Variants of an antibody Fv against a DUF3489 domain-containing protein

The target was a DUF3489 domain-containing protein from Phenylobacterium sp.

Target sequence: MPNTPEAKARARKPRAANPAPAPAIEIPKGKLGQLVTLMARPQGATLTEMMTASGWQAHSVRGVIAGAVKRKLGLEVVSLKTDGARTYRISAPAAS

Starting heavy chain (HC) and light chain (LC), each numbered sequentially: VH: QITLKESGPTLVKPTQTLTLTCTFSGFSLTTEGMAVSWIRQPPGKALEWLASIYDNDDEYYNPSLKSRLTVTKDTSKNQVVLTMTNMDPVDTATYYCARREGTTIDYWGQGTLVTVSS VL: DIQMTQSPSSLSTSVGDRVTITCRASQDVDFLLAWYQQKPGKAPKLLIYDADDLQSGVASRFSGSGSGTDFTFTISSLQPEDVATYFCQQSLNDPLTFGQGTKLEIK

Here is the predicted structure of the unmutated complex.
């Protein structure tokens, strides 16, 4: 769970379906877990943020997102390019 | 079905420039995180990565060879081209192109033996 | 550069035996390690990716384990067609680096 000062248990946006309990994202250990934590934030994470947290090169971060995060962990990641910067965010199917 | 094939000269003289073309099918080099990599293997020796070119046009080179290598792509033709300058007999190797999906090199071309000899 | 060291460099064993090959990375590569099989005159074939995931179409007797710096590749019951050289490869950082290989033979 994020450690933000907002009370995270009460997500506050219209949804296409009835509210469901927030799925707990099981956070893996190590650098993969750090990336998942960053992408789980409401704003997501930029590639630079994830490179800084992991110490990995850009292509390794992008490769882990394309492979292990999506396939090994079963998480859906969406990205949006704004003002020349791409942000990656874990798409929460029921809770966000 | 995913395939990759290397084409180019099989014999090169010392100091000449090697140009190899990788022609691939069954995937597009436009998918996020997708790359084509060049790897070589001298006879009886370990594999050595040379270069990769990504969907977003990023190019990465083995630092020990960077001054001699250029990789380019033409995604409309499904081709990647490797250029290696100032060839030397120690560069004799089988040269492979390979697909990298995510962090994994999963499909390899058959390879082409390039001999560098006077 | 991240150096990959395999052990043993060669191995001769019998059909049906369990085969274990190890790979040590000089730096933490997390789970970003692959195992390849290469037969003479052929391109490498991916067997295991992300340390322990079996590539599609690869026989279930092949497996991998480990994380960080120490990795193990196992053939649960050696078959005649498994005679080959096996390589580990780290995919965390450039330059991508390969182990020196383990030549597997049947005695």
């Amino acid at each position: 769970m994020p450690n933000t000062p907002e009370a995270k248990a009460r997500a506050r946006k219209p949804r296409a379906a009835n509210p469901a309990p927030a799925p707990a994202i099981e956070i893996p250990k190590g650098k993969l877990g750090q990336l998942v934590t960053l992408m789980a934030r409401p704003q997501g994470a930029t590639l630079t943020e994830m490179m800084t947290a992991s110490g990995w090169q850009a292509h390794s971060v992008r490769g882990v997102i394309a492979g292990a995060v999506k396939r090994k962990l079963g998480l859906e990641v969406v990205s949006l390019k704004t003002d020349g910067a791409r942000t990656y965010r874990i798409s929460a199917p029921a809770a966000s | 079905q995913i395939t990759l094939k290397e084409s180019g000269p099989t014999l090169v003289k010392p100091t000449q420039t090697l140009t190899l073309t990788c022609t691939f099918s069954g995937f597009s080099l436009t998918t996020e995180g997708m790359a084509v990599s060049w790897i070589r293997q001298p006879p009886g020796k370990a594999l050595e990565w040379l270069a990769s070119i990504y969907d977003n046009d990023d190019e990465y080179y083995n630092p020990s060879l960077k001054s001699r290598l250029t990789v380019t792509k033409d995604t409309s033709k499904n081709q990647v081209v490797l250029t290696m300058t100032n060839m030397d007999p120690v560069d004799t190797a089988t040269y492979y192109c390979a697909r990298r999906e995510g962090t994994t090199i999963d499909y390899w071309g058959q390879g082409t033996l390039v001999t560098v000899s006077s | 550069d991240i150096q990959m060291t395999q052990s043993p460099s060669s191995l001769s064993t019998s059909v049906g035996d369990r085969v274990t090959i190890t790979c040590r990375a000089s730096q933490d590569v997390d789970f970003l390690l692959a195992w390849y099989q290469q037969k003479p005159g052929k391109a490498p074939k991916l067997l295991i990716y992300d340390a322990d995931d079996l590539q599609s179409g690869v026989a279930s007797r092949f497996s991998g384990s480990g994380s960080g710096t120490d990795f193990t590749f196992t053939i649960s019951s050696l078959q005649p067609e498994d005679v080959a050289t096996y390589f580990c490869q780290q995919s965390l950082n450039d330059p991508l680096t390969f182990g020196q290989g383990t030549k597997l033979e049947i005695k």

All structures and effects on binding described here were computed rather than measured.

The first mutant, HC G33A/E101D/G102A, ranked far higher than the starting design and became the reference, the design on which further substitutions were made and judged. In CDR-H3, G102 had only grazed target helix residues G63 and A66, whereas alanine rested against both, and D101 kept the glutamate's salt bridge to target R71. In CDR-H1, A33 made only light contacts, while its neighbour E32 traded a hydrogen bond to target Y88 for a salt bridge to target K70. Alanine may have filled shallow gaps and stiffened the loops, but no single substitution could be credited.

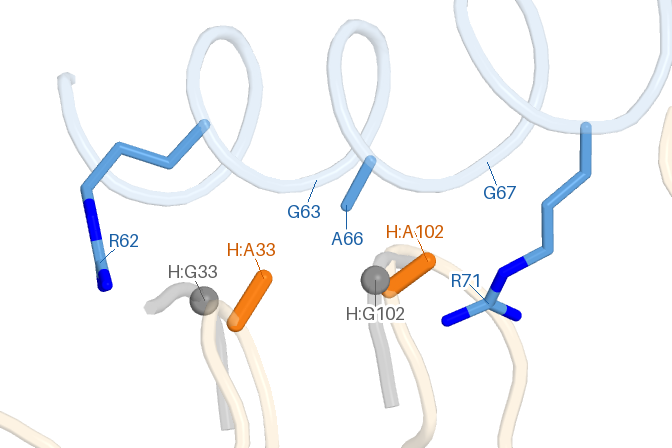
HC G102A and G33A near target R62, G63, A66, G67 and R71, with old side chains gray, new ones orange and target residues blue. Only one of the repeated predictions is pictured each time, with dashes for its possible hydrogen bonds; some don't hold up in repeat predictions, and the text doesn't count them.

With HC R100G, predicted affinity fell sharply, and the reference stood. This CDR-H3 arginine had merely brushed target H59, and glycine made no stable contact. Although new contacts appeared elsewhere, HC D101 lost its salt bridge to target R71, and HC A102 exchanged target G63 for H59. A flexible glycine probably unsettled the loop that positioned these residues.

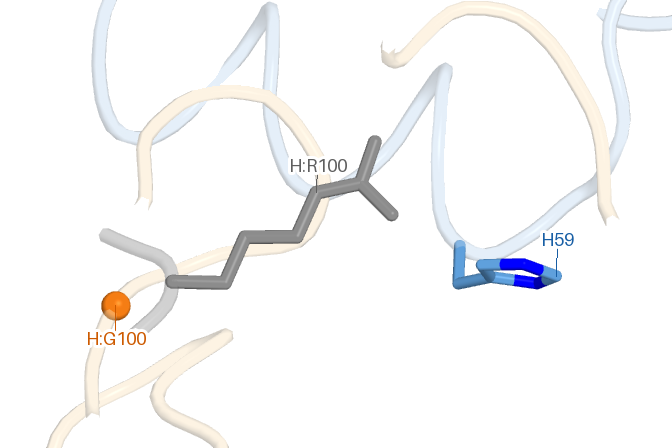
HC R100G beside target H59.

HC N56T ranked level with the reference and was not kept. Asparagine and threonine both lay at the fringe of target R62, so exchanging one small polar side chain for another in CDR-H2 changed little.

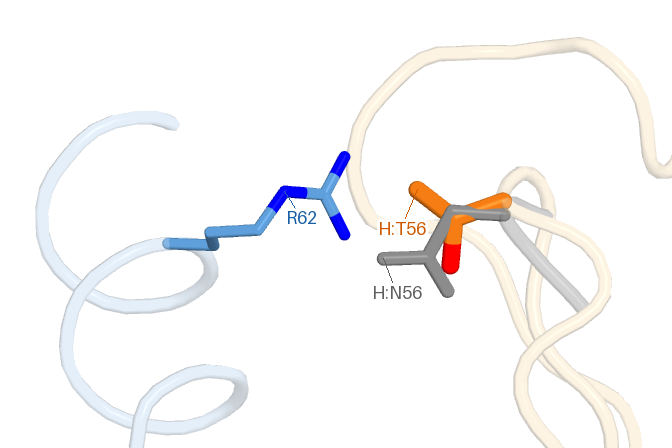
HC N56T beside target R62.

HC R100I with LC D53T scored above the reference and replaced it. In CDR-L2, T53 hydrogen-bonded to target K72 where aspartate had formed a salt bridge, and nearby LC D50 took over the charge pairing. LC D94 also gained a hydrogen bond to target Q57. HC I100 had no lasting contact with the target, just like the earlier glycine, which suggested that this position needed a side chain to support the loop more than it needed a positive charge. Neither substitution was tested alone.

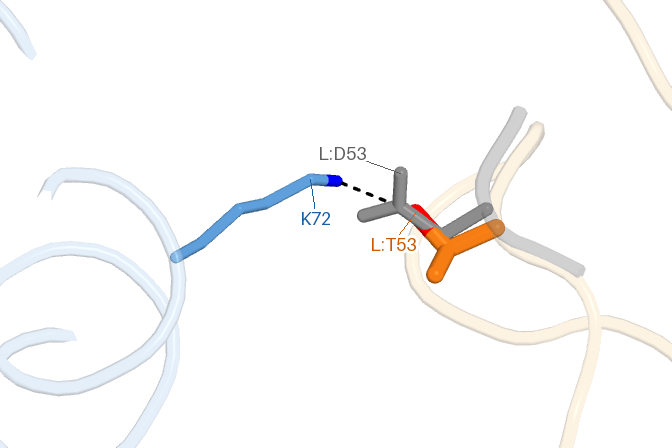
LC D53T beside target K72.

Predicted affinity held steady for HC Y54F with LC L32V, and the reference stayed. In CDR-H2, phenylalanine kept the ring contact with target H59 but lacked the hydroxyl for tyrosine's hydrogen bond. In CDR-L1, the shorter valine no longer reached target V64. Neither lost contact appeared essential.

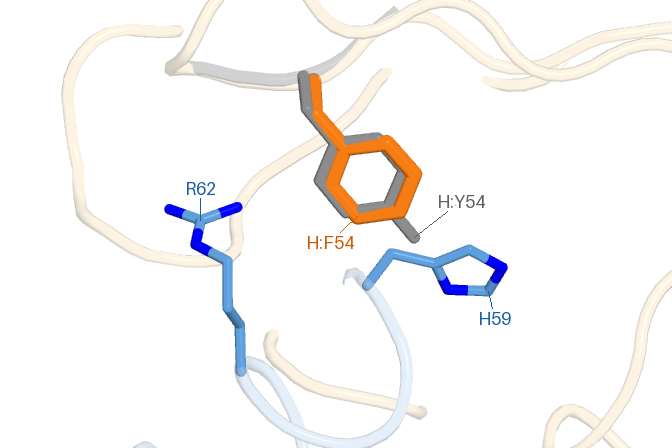
HC Y54F near target H59 and R62.

HC Y54K with LC F31Y/L92K ranked far lower and was dropped. The complex could not be modelled with confidence, so there were no reliable new contacts to examine. In the reference, HC Y54 lay against target H59, LC F31 in CDR-L1 covered target L32, V64 and A68, and LC L92 in CDR-L3 met target W56. Lysines would plausibly replace such packing poorly while adding positive charge near an already basic surface, though the cause remained uncertain.

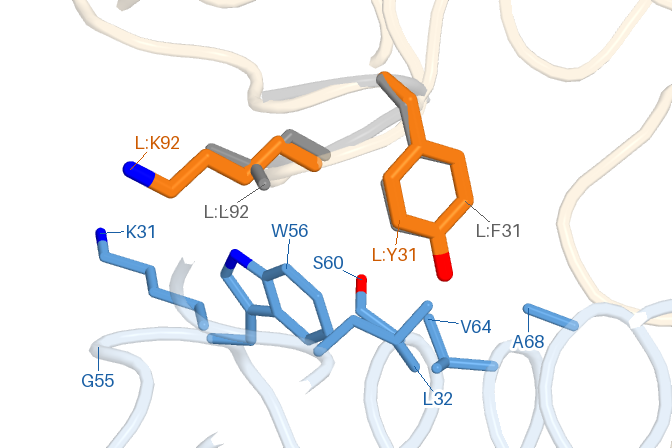
LC F31Y/L92K near target K31, L32, W56, S60, V64 and A68.

LC L32Y scored below the reference and was set aside. Leucine had touched target V64, and tyrosine reached target W56 as well. However, LC D30 lost its contact with target W56, and LC F31 came away from target V64 and A68. The larger side chain may have crowded CDR-L1 or put a polar hydroxyl in an unsuitable spot.

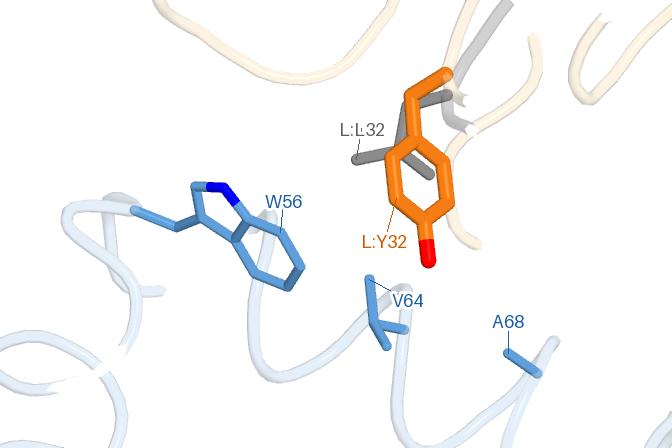
LC L32Y near target W56, V64 and A68.

For HC D101R with LC F31V/L32M, predicted affinity fell, leaving the reference in place. HC R101 put a positive charge beside target R71, where aspartate had made a salt bridge. LC V31 lost phenylalanine's hold on the hydrophobic patch, although LC M32 still met target V64. The salt bridge from LC D50 to target K72 also disappeared. Both repulsion and lost packing could have contributed.

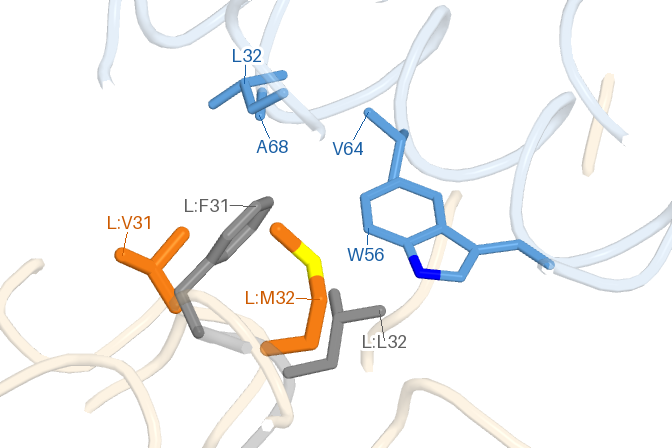
LC F31V/L32M near target L32, W56, V64 and A68.

LC D94M ranked higher and became the reference. At this CDR-L3 position, methionine gave up aspartate's side-chain hydrogen bonds to target Q57 and H59, but kept the backbone bond to Q57 and still lay against H59. Around it, HC Y60 gained a hydrogen bond to the backbone of target H59, and LC L92 gained a backbone hydrogen bond with the same residue. HC Y54 lost its bond to that histidine, and HC E32 its salt bridge to target K70. A nonpolar side chain may have suited this site because it is cheaper to remove from water than a carboxylate.

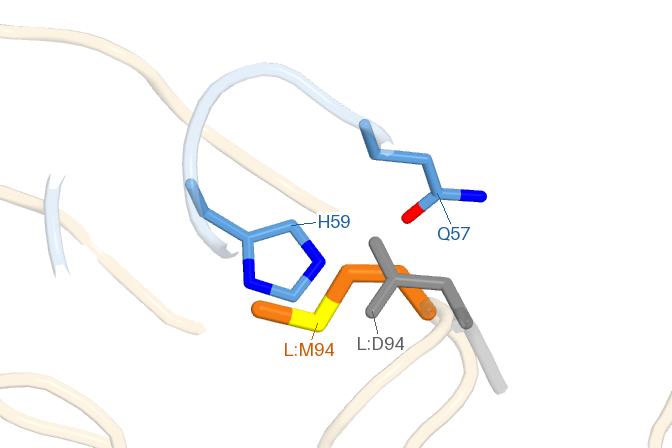
LC D94M near target Q57 and H59.

LC T53R/N93D scored about even with the reference and was not carried forward. Arginine still touched target K72 but replaced threonine's hydrogen bond with a like charge, and LC D50 lost its salt bridge to that lysine. In CDR-L3, D93 sat against target Q57 as asparagine had. The contacts did not explain why the poorer charge match went unpenalized.

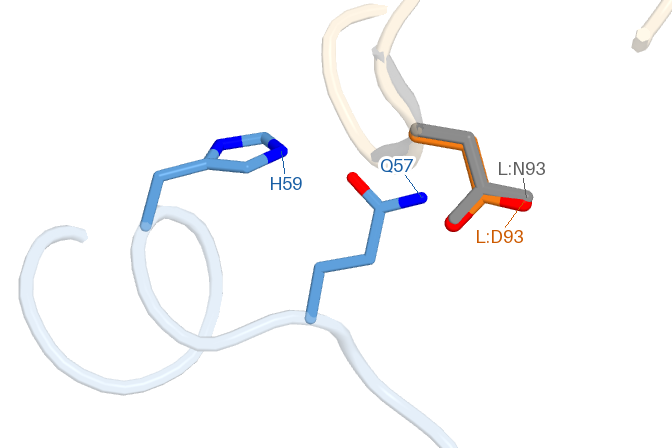
LC N93D near target Q57 and H59.

HC N56D left predicted affinity essentially unchanged, so the reference remained. The asparagine by now leaned on target R62, and aspartate added a salt bridge to it, while HC E32 regained its pairing with target K70. Since HC D55 already paired with target R62, another acid may have had little to add.

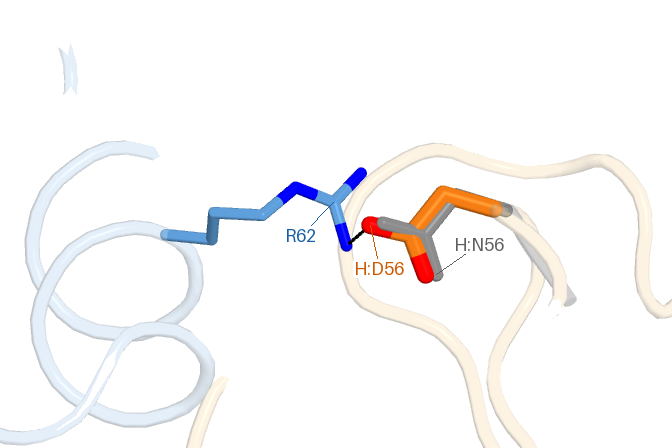
HC N56D beside target R62.

The mutant combining HC Y60V with LC L92V/N93S ranked lower and was discarded. In CDR-H2, valine lost both the ring contact and the hydrogen bond that Y60 had made with target H59. LC V92 still engaged target W56 and S60 but lost the backbone bond to H59, and LC S93 hydrogen-bonded to target Q57 instead of resting against it. New polar contacts from LC D28 and D30 to target K31 did not compensate. A looser enclosure of target H59 was a plausible cause, though no substitution was isolated.

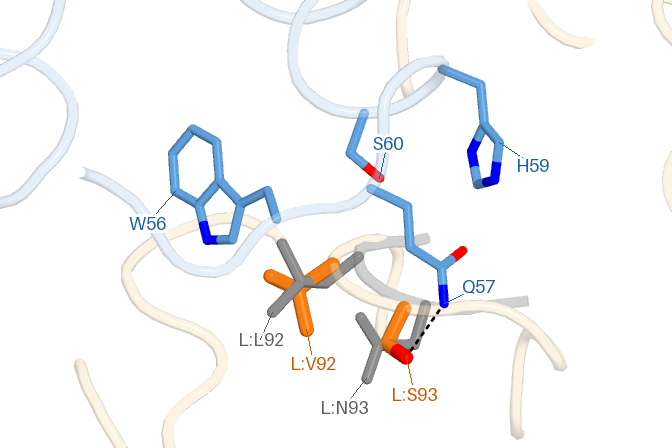
LC L92V/N93S near target W56, Q57, H59 and S60.

LC D30Y/F31I/N93M ranked alongside the reference, which was retained. LC Y30 and M93 preserved their predecessors' contacts with target W56 and Q57, respectively. LC I31 left the patch of target L32, V64 and A68 and only skimmed K72, while HC T103 and LC L32 also lost target V64. The contacts did not account for the even result, which cautioned against treating LC F31 as indispensable.

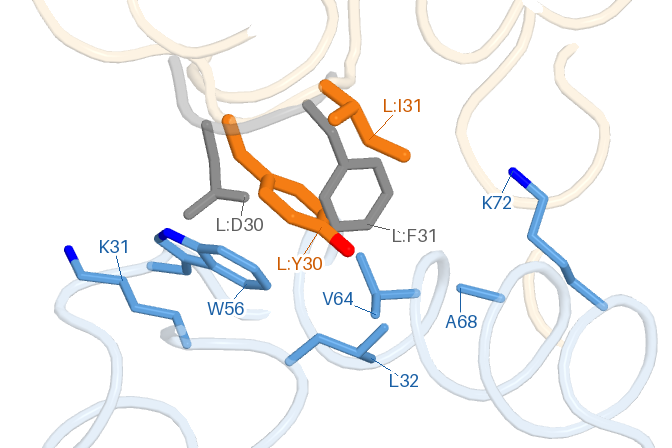
LC D30Y/F31I near target K31, L32, W56, V64, A68 and K72.

With HC N56E and LC L32F, predicted affinity hardly moved, and neither was adopted. Glutamate added salt bridges to target R62 and R86, and phenylalanine reached target W56 and S60 as well as V64. Against these gains, HC Y60 lost its hydrogen bond to target H59, HC A102 lost target A66, and LC F31 lost target A68. The changes may have cancelled. The contrast with LC L32Y hinted that tyrosine's hydroxyl had been a liability, although HC N56E clouded the comparison.

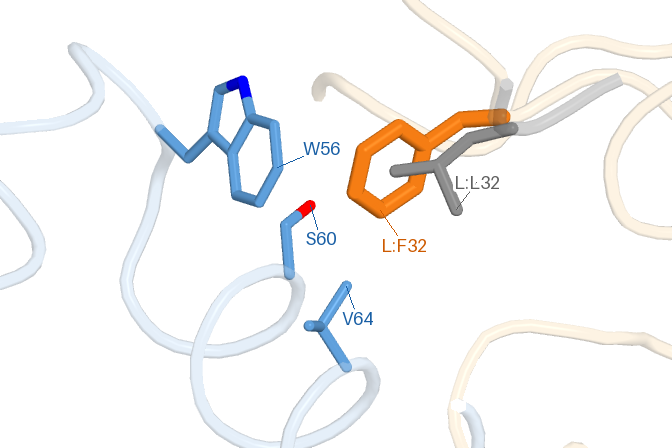
LC L32F near target W56, S60 and V64.

HC T103M with LC S91L scored on a par with the reference and was not taken up. In CDR-H3, methionine kept threonine's contacts with target G63 and V64 and extended to S60. In CDR-L3, leucine remained as marginal to target H59 and S60 as serine had been. There seemed to be room for larger side chains, but no net reward for them.

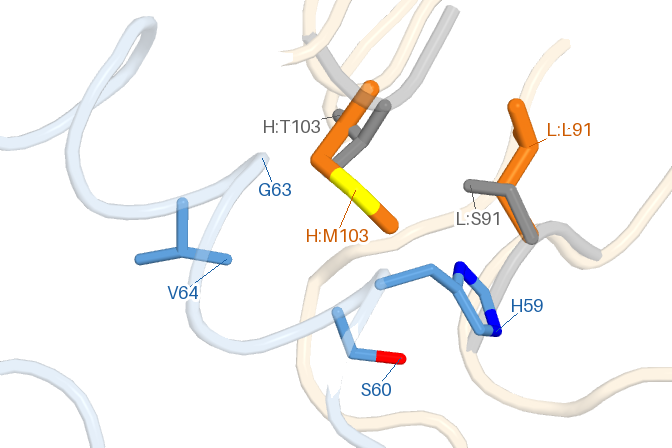
HC T103M and LC S91L near target H59, S60, G63 and V64.

HC A33Y with LC F31R/S91V scored far below the reference and was rejected. HC Y33 pressed against target R62 and A66, which alanine had only grazed, while LC V91 stayed peripheral. LC R31 abandoned the hydrophobic patch and brought a positive charge near target K72, and LC T53 lost its packing against that lysine. Because isoleucine at LC 31 had been tolerated without the patch contacts, repulsion or the bulk at HC 33 seemed likelier causes than lost packing alone.

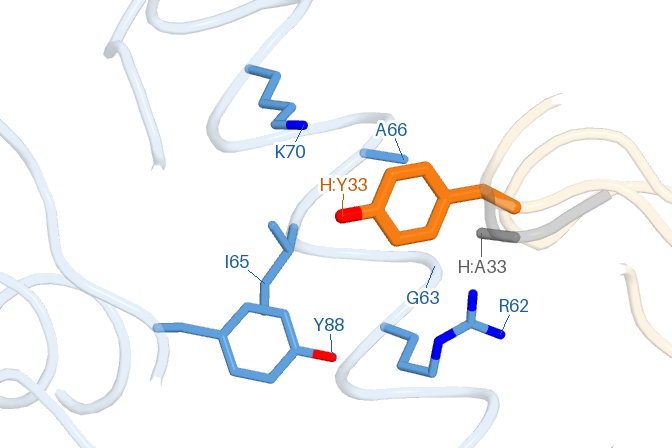
HC A33Y near target R62, G63, I65, A66, K70 and Y88.

The best design overall was therefore the reference carrying HC G33A/R100I/E101D/G102A and LC D53T/D94M. It ranked far higher than the start, and its interface was predicted with confidence.

Its sequence: VH: QITLKESGPTLVKPTQTLTLTCTFSGFSLTTEAMAVSWIRQPPGKALEWLASIYDNDDEYYNPSLKSRLTVTKDTSKNQVVLTMTNMDPVDTATYYCARIDATTIDYWGQGTLVTVSS VL: DIQMTQSPSSLSTSVGDRVTITCRASQDVDFLLAWYQQKPGKAPKLLIYDADTLQSGVASRFSGSGSGTDFTFTISSLQPEDVATYFCQQSLNMPLTFGQGTKLEIK

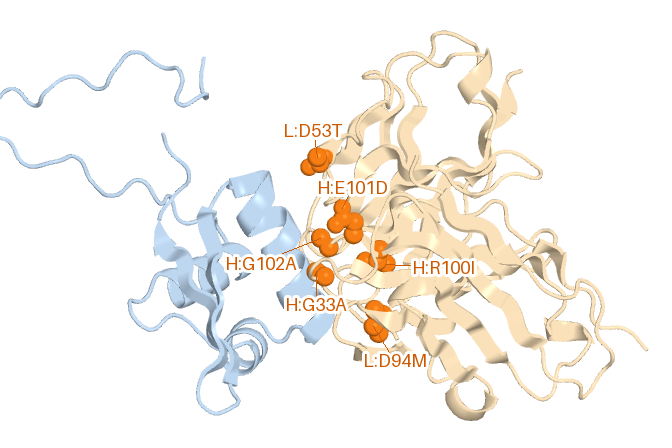
The whole final complex, with the target pale blue, the binder pale orange and side chains that differ from the start as orange spheres.

The predictions favored a binder that enclosed target H59, with aromatic rings at HC 54 and 60 and methionine rather than aspartate at LC 94. Along the target helix at G63 and A66, they favored small alanines at HC 33 and 102, introduced together, with a substantial side chain such as isoleucine at HC 100, probably as loop support. LC L92, L32 and F31 covered the hydrophobic surface formed by target W56, V64, A68 and L32, though some nonpolar replacements were tolerated. Acids at HC 55, HC 101 and LC 50 met target R62, R71 and K72, respectively, while an extra acid at HC 56 brought no predicted gain.

The clearest things to avoid were glycine at HC 100 and tyrosine at LC 32, each tested alone. Combined mutants also argued, less directly, against a bulky residue at HC 33, loss of the ring at HC 60, and positive charges at HC 54, HC 101, LC 31 or LC 92.